Redesigning a nanobody against a Rhodococcus thioredoxin family protein

The target is a thioredoxin family protein from Rhodococcus, possibly a single domain of it: MTPDEFTQREFTQRIIQSPRPSIVVFGITEERTTRDTVQAAREFATGTTYRVHVIDIGHSAELAEEFLIMASPTIVVIHQGTPVAQATGSQSVEEIARLTAGAAQ

The starting binder is a nanobody, numbered sequentially along its chain: QVQLQESGGGLVQPGGSLRLSCAASGSDISIYWMGWYRQAPGKQREPVAISLTDGSTEYAEPVKGRFTISRDNAQNKVYLQMNSLKPEDTAVYYCWLLNLRRVSASWGQGTQVTVSS

This is the structural model for those sequences.
């Protein structure tokens, strides 16, 4: 399912309140760079405890403004209510792995 | 950097009430998501109550109907009113602040709540 809108409440319920770590991809979902990054995140997350969330910044403008998202895609890694890493621009599976590994430190 | 300091913890009998307070300094809390987490011995820290910038609140299922989060933006404080306390509410309670623009979180030092006869 492609989320039509991601509110502060949904972000809280699905991501902040989750006991599992999250990889959140903000972006314009029609863009190839965003789609490639989402696929890379999902490939990385396979077999891990990570959950991947995709937030279309056009359909979730309020949340994107709250996060001051300035680039598509922007990736945020969240552990137990704490953002622990972020990156801008398209990411490969290997780059996501490094991003999450640095966050564990 | 925002600094958070909790107070109001203590020992209380089952069925009792406590009010936790979190004083913030270094920034105006009106622009942040704020809340309370708790950690019982041997368990992972878990969210309890969250106050969002749009005025809405979210609660963990075990505390719904018993706990209420509120803000006093003028005093730069957040509160957790805890009613009908149970032994399973025993934990260290942490004030939490999420700065969405910096993609960062701040944590208080914690205040102990013990519910025991």
């Amino acid at each position: 399912m492609t989320p039509d809108e991601f509110t502060q409440r949904e972000f809280t319920q699905r991501i902040i309140q989750s006991p599992r770590p999250s990889i959140v991809v903000f972006g314009i979902t029609e863009e190839r760079t965003t789609r490639d990054t989402v696929q890379a995140a999902r490939e990385f997350a396979t077999g891990t405890t990570y959950r991947v969330h995709v937030i279309d910044i056009g359909h979730s403008a309020e949340l994107a403004e709250e996060f001051l998202i300035m680039a598509s895609p922007t990736i945020v890694v969240i552990h137990q209510g704490t953002p622990v890493a972020q990156a801008t621009g398209s990411q490969s599976v290997e780059e996501i792995a490094r991003l999450t590994a640095g966050a564990a430190q | 950097q925002v600094q958070l300091q909790e107070s109001g913890g203590g020992l209380v009998q089952p069925g009792g009430s406590l009010r936790l307070s979190c004083a913030a300094s270094g920034s105006d809390i009106s622009i942040y998501w704020m809340g309370w987490y708790r950690q019982a011995p041997g368990k992972q820290r878990e969210p309890v109550a969250i106050s969002l910038t749009d005025g809405s609140t979210e609660y963990a299922e075990p505390v719904k109907g018993r706990f209420t989060i509120s803000r006093d933006n003028a005093q730069n404080k957040v509160y957790l009113q805890m009613n009908s306390l149970k032994p399973e509410d025993t934990a260290v309670y942490y004030c939490w602040l999420l700065n969405l623009r910096r993609v960062s979180a701040s944590w208080g030092q914690g205040t102990q709540v013990t519910v025991s006869s």

All structures and binding outcomes here are computed predictions, and none has been measured.

The first mutant changes the binder's Asp54 to Glu. In the starting design, our initial parent, this CDR2 aspartate rests against Gln8 on a target helix. With glutamate in place, the binder is predicted to hold the target more loosely. The complex has no reliable pose, so there are no new contacts to inspect. The charge is the same, which suggests that the extra length is the problem. Asp54 stays.

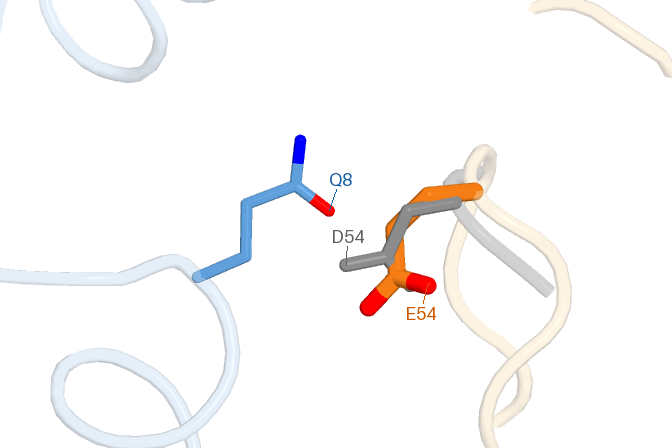
Asp54 to Glu beside the target's Gln8, with the old side chain in gray, the new one in orange and the target in blue. These views use one predicted model apiece and draw its polar contacts as dashes; the description keeps to bonds found in a majority of the models.

Next come two CDR3 substitutions, Arg101 to Asn and Val103 to Gly. Arg101 lies against Leu68 in a target loop, while Val103 touches the target's strand residues Val76, Pro83 and Gln86. This mutant is predicted to bind far less avidly than the parent, and it has no convincing placement. Both substitutions remove carbon that covered nonpolar surface, and glycine may also loosen the loop, but their effects cannot be separated. Neither is kept.

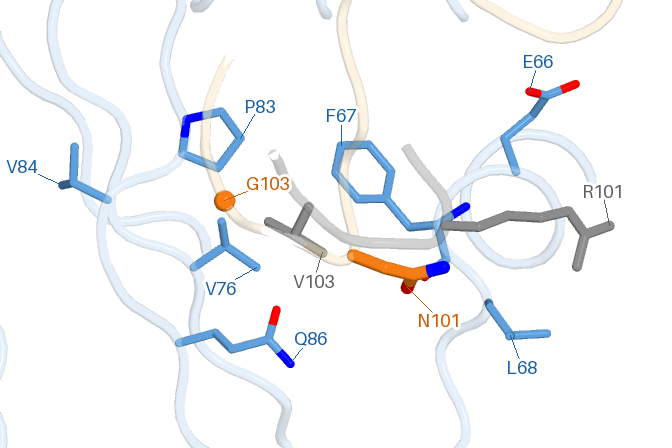
Arg101 to Asn and Val103 to Gly, laid onto the parent's pose near the target's Leu68, Val76, Pro83 and Gln86.

Another mutant combines Asp54 to Thr with Ala105 to Leu. Asp54 is the neighbor of the target's Gln8, and Ala105, in CDR3, sits against the target's Thr82. It would seem from the prediction that the pair lowers affinity. The pose is uncertain again. Leucine may be too bulky for alanine's place, or position 54 may need aspartate's particular shape and charge. The parent is unchanged.

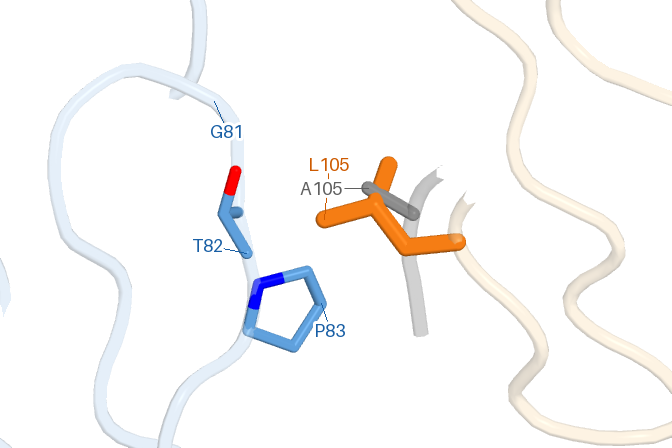
Ala105 to Leu, laid onto the parent's pose beside the target's Gly81, Thr82 and Pro83.

Now Thr53 to Tyr is paired with Leu100 to Tyr. Thr53, in CDR2, hydrogen bonds to the target's Gln8 and Glu66, and Leu100, in CDR3, nestles against the target's Glu66 and Phe67. Predicted binding is severely impaired, and no dependable pose emerges. Tyrosine keeps threonine's hydroxyl but carries it much farther out, and two large rings may crowd the area around Glu66. Both are dropped.

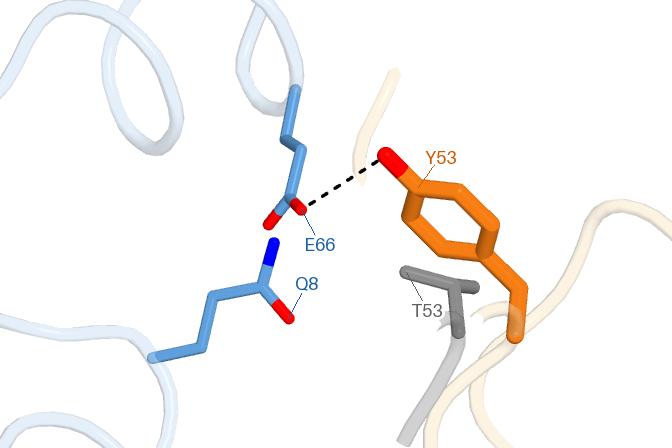
Thr53 to Tyr, with the target's Gln8 and Glu66.

The next substitutions are Met34 to Val and Val103 to Leu. Met34, in CDR1, has no consistent contact with the target, whereas Val103 meets the target's Val76, Pro83 and Gln86. The computed result is a gain in affinity. Leu103 keeps those partners and also reaches the target's Phe67, as a longer nonpolar side chain might. Val34 still makes no steady contact, though it could help by changing the nanobody's internal packing. The credit belongs to the pair, and this mutant becomes the parent.

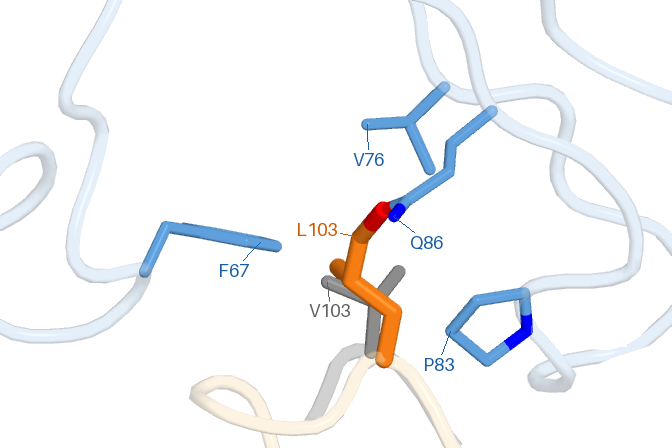
Val103 to Leu among the target's Phe67, Val76, Pro83 and Gln86.

On that background come Ile31 to Arg and Ser104 to Thr. Ile31, in CDR1, has no lasting target contact, and Ser104, in CDR3, only grazes the target's Pro83. With both in place, the binder is expected to grip the target more tightly. Yet Arg31 gains no steady partner, Thr104 still just brushes Pro83, and the binder's Glu58 loses some packing against the target's Arg9. The contacts do not explain the improvement. Both substitutions are carried forward.

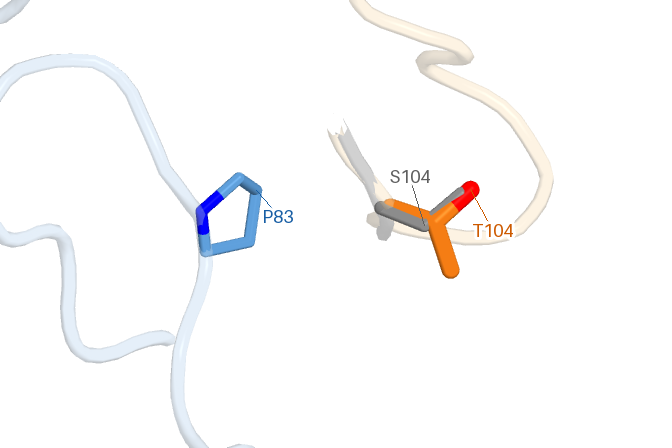
Ser104 to Thr next to the target's Pro83.

Leu103 to Val and Thr104 to Ser then restore the original CDR3. In the parent, Leu103 touches the target's Phe67, Val76, Pro83 and Gln86, and Thr104 skims Pro83. This mutant is predicted to bind about as well as the parent. Val103 touches only Pro83 and Gln86, Ser104 still skims Pro83, and the binder's framework Gln44 loses a hydrogen bond to the backbone of the target's Pro19. Since undoing both CDR3 substitutions matters so little, the earlier gains may owe more to Val34 and Arg31. The parent keeps Leu103 and Thr104.

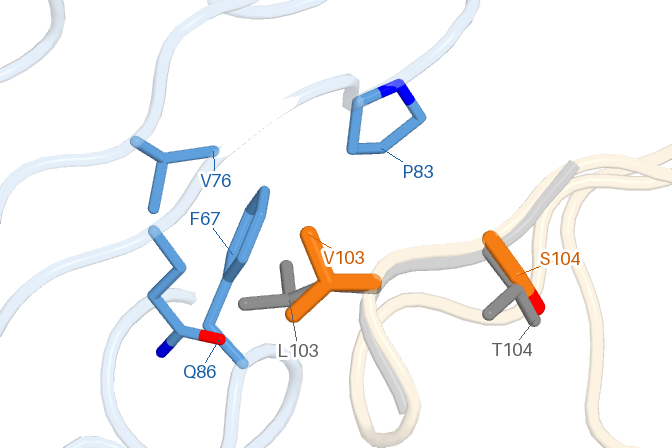
Leu103 to Val and Thr104 to Ser, facing the target's Phe67, Val76, Pro83 and Gln86.

The following mutant carries Thr57 to Leu and Arg101 to Ile. Thr57, in CDR2, is only just in reach of the target's Arg9, and Arg101 leans on the target's Leu68. Modelled affinity appears to end up much lower, with no trustworthy pose. Isoleucine might look a good partner for leucine, but it lacks arginine's reach and positive charge, which could matter near the target's acidic Glu65 and Glu66. Leu57 may also contribute, and neither substitution is retained.

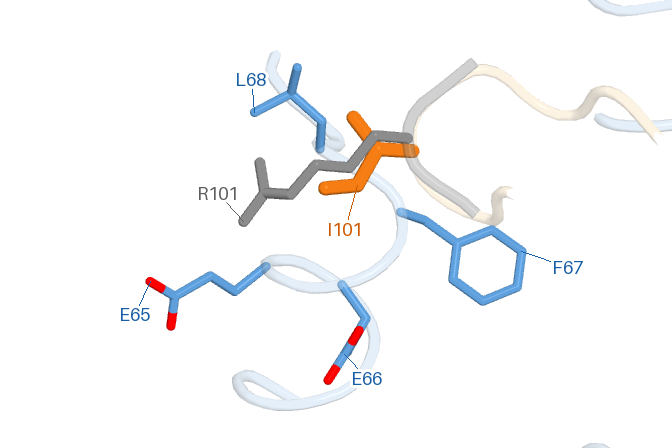
Arg101 to Ile, laid onto the parent's pose by the target's Glu65, Glu66, Phe67 and Leu68.

Tyr32 to Asn is a single substitution in CDR1, at a residue that does not regularly touch the target. In the prediction, binding is improved. Asn32 makes no steady contact either, but the neighboring Trp33 now packs against the target's Phe67. Perhaps removing the tyrosine ring lets the loop seat its tryptophan more fully. This mutant is the new parent.

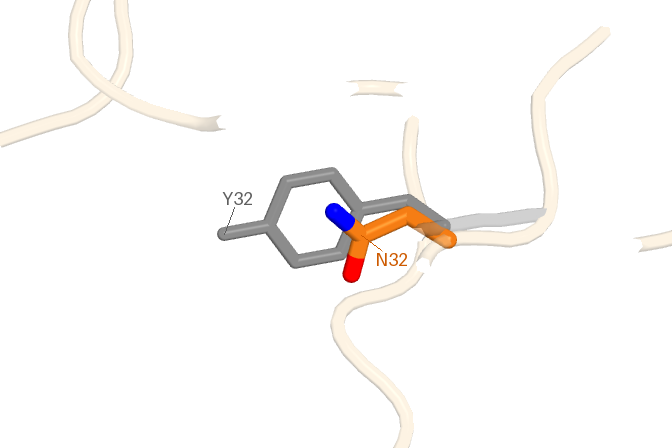
Tyr32 to Asn, with no target residue close enough to be drawn.

Glu58 to Tyr alters a CDR2 residue that forms a salt bridge with the target's Arg9, lies against Thr12 and Gln13 on the same helix, and hydrogen bonds to Gln13. The calculation gives a loss in affinity. Tyr58 lies along all three residues, but the salt bridge and hydrogen bond are gone. Covering this polar surface with a ring apparently cannot replace matching its charge and hydrogen bonding. Glu58 stays.

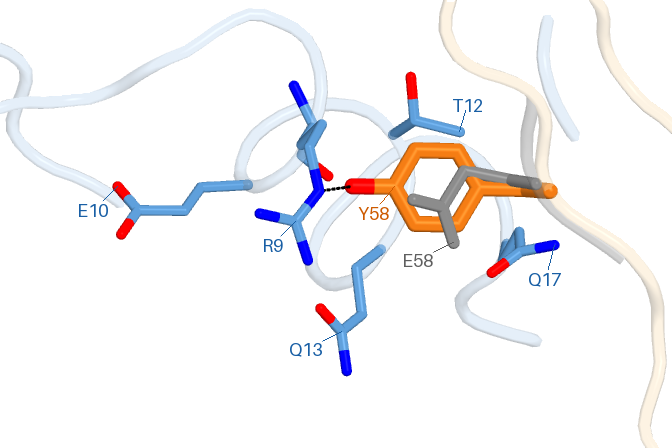
Glu58 to Tyr against the target's Arg9, Thr12 and Gln13.

Also in CDR2, Leu52 to Arg replaces a side chain that rests on the target's Gln8 and Arg9. With arginine there, the binder is predicted to attach more weakly. Arg52 still touches Gln8 and gains a hydrogen bond to the target's Thr12, but it brings a positive charge close to Arg9. The binder's Trp33 and the backbone of Thr53 lose hydrogen bonds to Gln8, and Trp33 leaves the target's Phe67. Repulsion probably unsettles this region, outweighing added packing of Glu58 on the target's Arg9 and Leu103 on its Gln86. Leucine is retained.

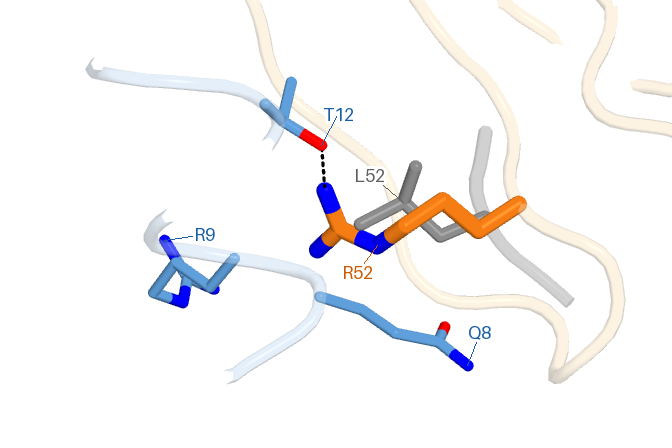
Leu52 to Arg near the target's Gln8, Arg9 and Thr12.

Back in CDR3, Leu98 to Ala is combined with Arg101 to Ile. Leu98 covers the target's Pro83, and Arg101 contacts its Leu68. The mutant is expected to bind much less avidly than the parent, and it cannot be placed with confidence. Alanine could leave a gap over the proline, but Ile101 has already appeared in one large predicted loss, so the cost of Ala98 itself is unclear. Both are discarded.

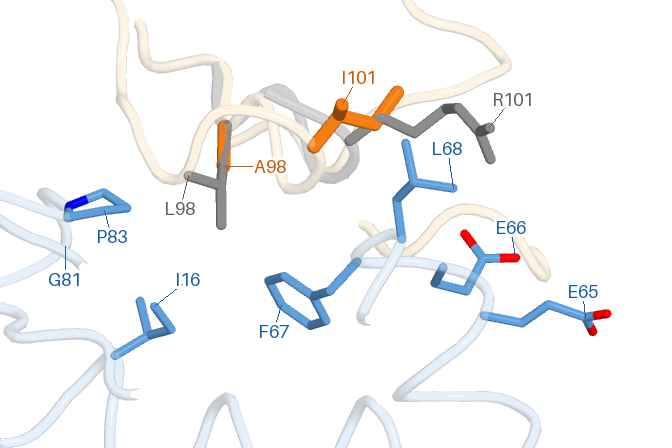
Leu98 to Ala and Arg101 to Ile, laid onto the parent's pose near the target's Leu68 and Pro83.

Arg101 to Met comes with Leu103 to Glu. Arg101 again starts against the target's Leu68, and Leu103 sits on the target's Phe67, Val76 and Pro83. The pair would seem to leave predicted affinity far lower, with the pose unresolved. Methionine is long and flexible but uncharged, while glutamate brings a charge to a greasy patch where shedding its water would be costly. Either could be responsible, and the parent stands.

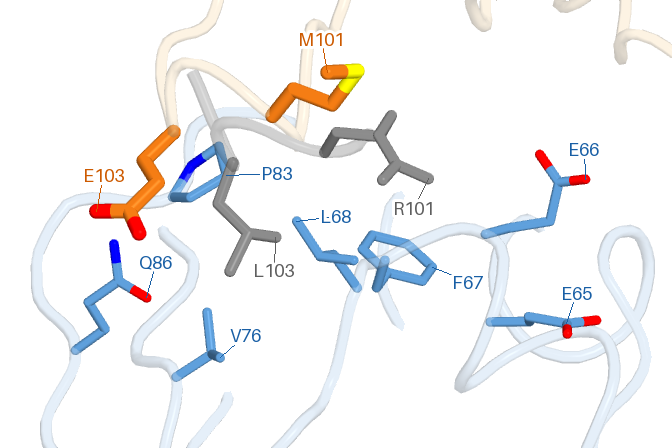
Arg101 to Met and Leu103 to Glu, laid onto the parent's pose by the target's Phe67, Leu68, Val76 and Pro83.

Tyr59 to Arg changes a CDR2 residue that makes only glancing contact with the target's Gln17. Computed binding is essentially unchanged. Arg59 brushes Gln17 just as lightly, so this position probably lies too near the rim for its chemistry to matter much. The parent keeps tyrosine.

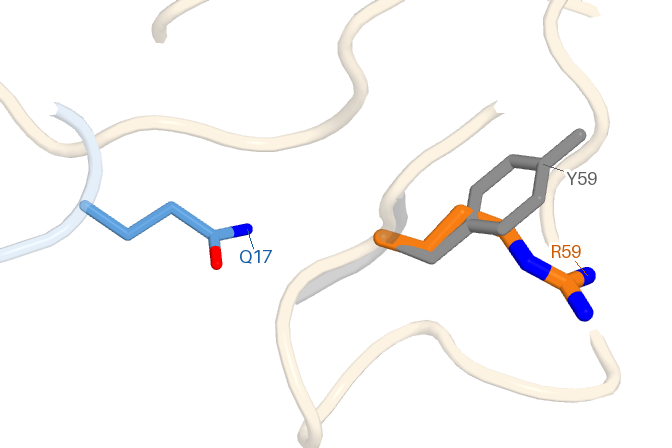
Tyr59 to Arg beside the target's Gln17.

Another pair is Ile50 to Leu and Leu100 to Thr. Ile50, in CDR2, presses on the target's Thr12, and Leu100 on the target's Glu66 and Phe67. The predicted outcome is a large loss in affinity. The nanobody docks differently, with Leu50 against the target's Leu68 and Gln86, and Thr100 against its Pro83. A smaller, more polar residue at 100 or different branching at 50 may undermine the original fit. Neither substitution is adopted.

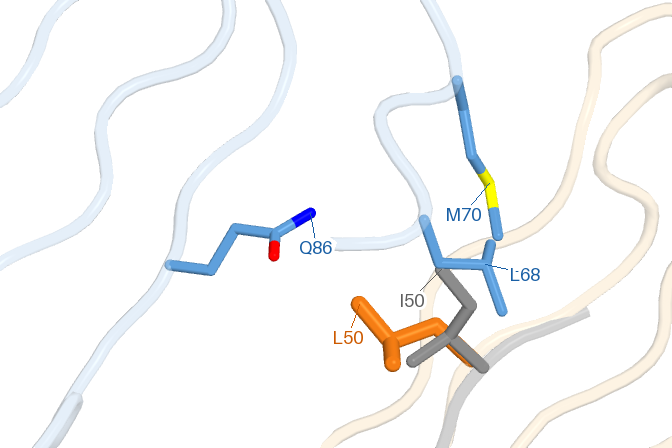
Ile50 to Leu near the target's Leu68, Met70 and Gln86, with the parent laid onto the mutant's pose.

Leu100 to Phe changes only that CDR3 contact with the target's Glu66 and Phe67. With the ring in place, the binder is predicted to hold the target far more loosely. Phe100 touches the same residues, and the binder's Glu58 and Leu103 add packing against the target's Arg9 and Gln86, respectively. However, the binder's Trp33 loses the target's Phe67, and Leu52 and Ser56 both lose its Arg9. The ring may nudge the nanobody out of register. Together with the tyrosine and threonine mutants, this suggests a site that suits leucine's size and shape, and Leu100 stays.

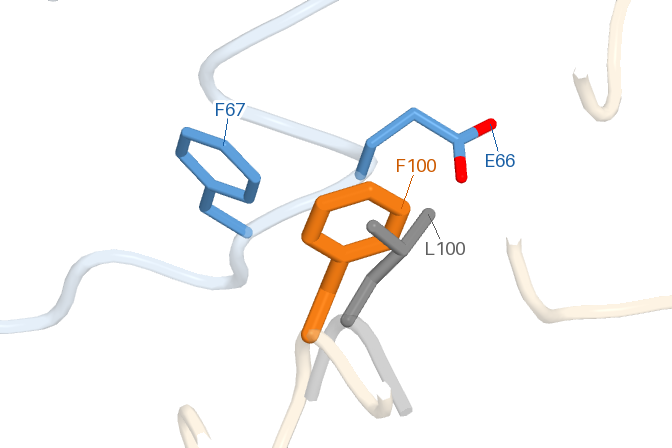
Leu100 to Phe against the target's Glu66 and Phe67.

The best design overall is the parent established by Tyr32 to Asn, which also carries Ile31 to Arg, Met34 to Val, Val103 to Leu and Ser104 to Thr. It is predicted to bind far better than the starting nanobody, with moderate confidence in the modelled interface.

Its sequence is: QVQLQESGGGLVQPGGSLRLSCAASGSDISRNWVGWYRQAPGKQREPVAISLTDGSTEYAEPVKGRFTISRDNAQNKVYLQMNSLKPEDTAVYYCWLLNLRRLTASWGQGTQVTVSS

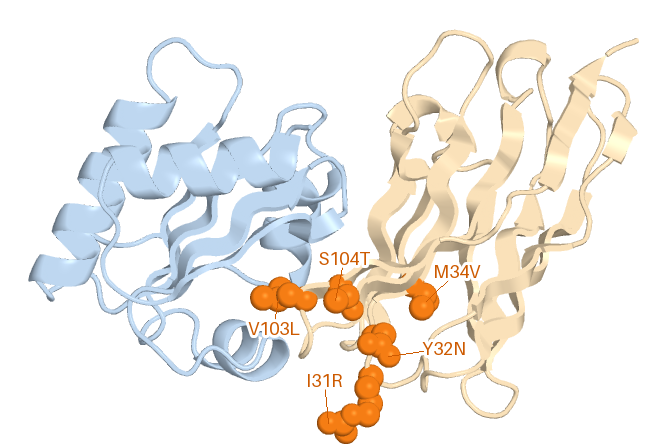
The final complex, with the target in pale blue, the binder in pale orange and the side chains that differ from the start as orange spheres.

Along the target helix running from Gln8 to Gln17, the predictions favor closely matched polar chemistry. The binder's Trp33 and Thr53 hydrogen bond to Gln8, with a short aspartate at 54 alongside. The target's Arg9 is best met by glutamate at 58 and uncharged leucine at 52, while the binder's Ile50 and Trp96 cover the target's Thr12 and Ile16.

Around the target's Phe67, Val76 and Pro83, they favor nonpolar side chains that fit: Trp33, Leu98, Leu100, and leucine or valine at 103. Arg101, against the target's Leu68, looks worth keeping, since every mutant lacking it shows a large predicted loss, although each also has a second substitution. Ala105, against the target's Thr82, is likewise never changed alone.

The predictions argue against a ring at binder position 100, a positive charge at 52, a longer acid at 54 and loss of the salt bridge at 58, and more tentatively against glycine or a charge at 103. Room for improvement appears to lie in CDR1, where positions 31, 32 and 34 make no steady contact themselves but may shape how Trp33 meets the target.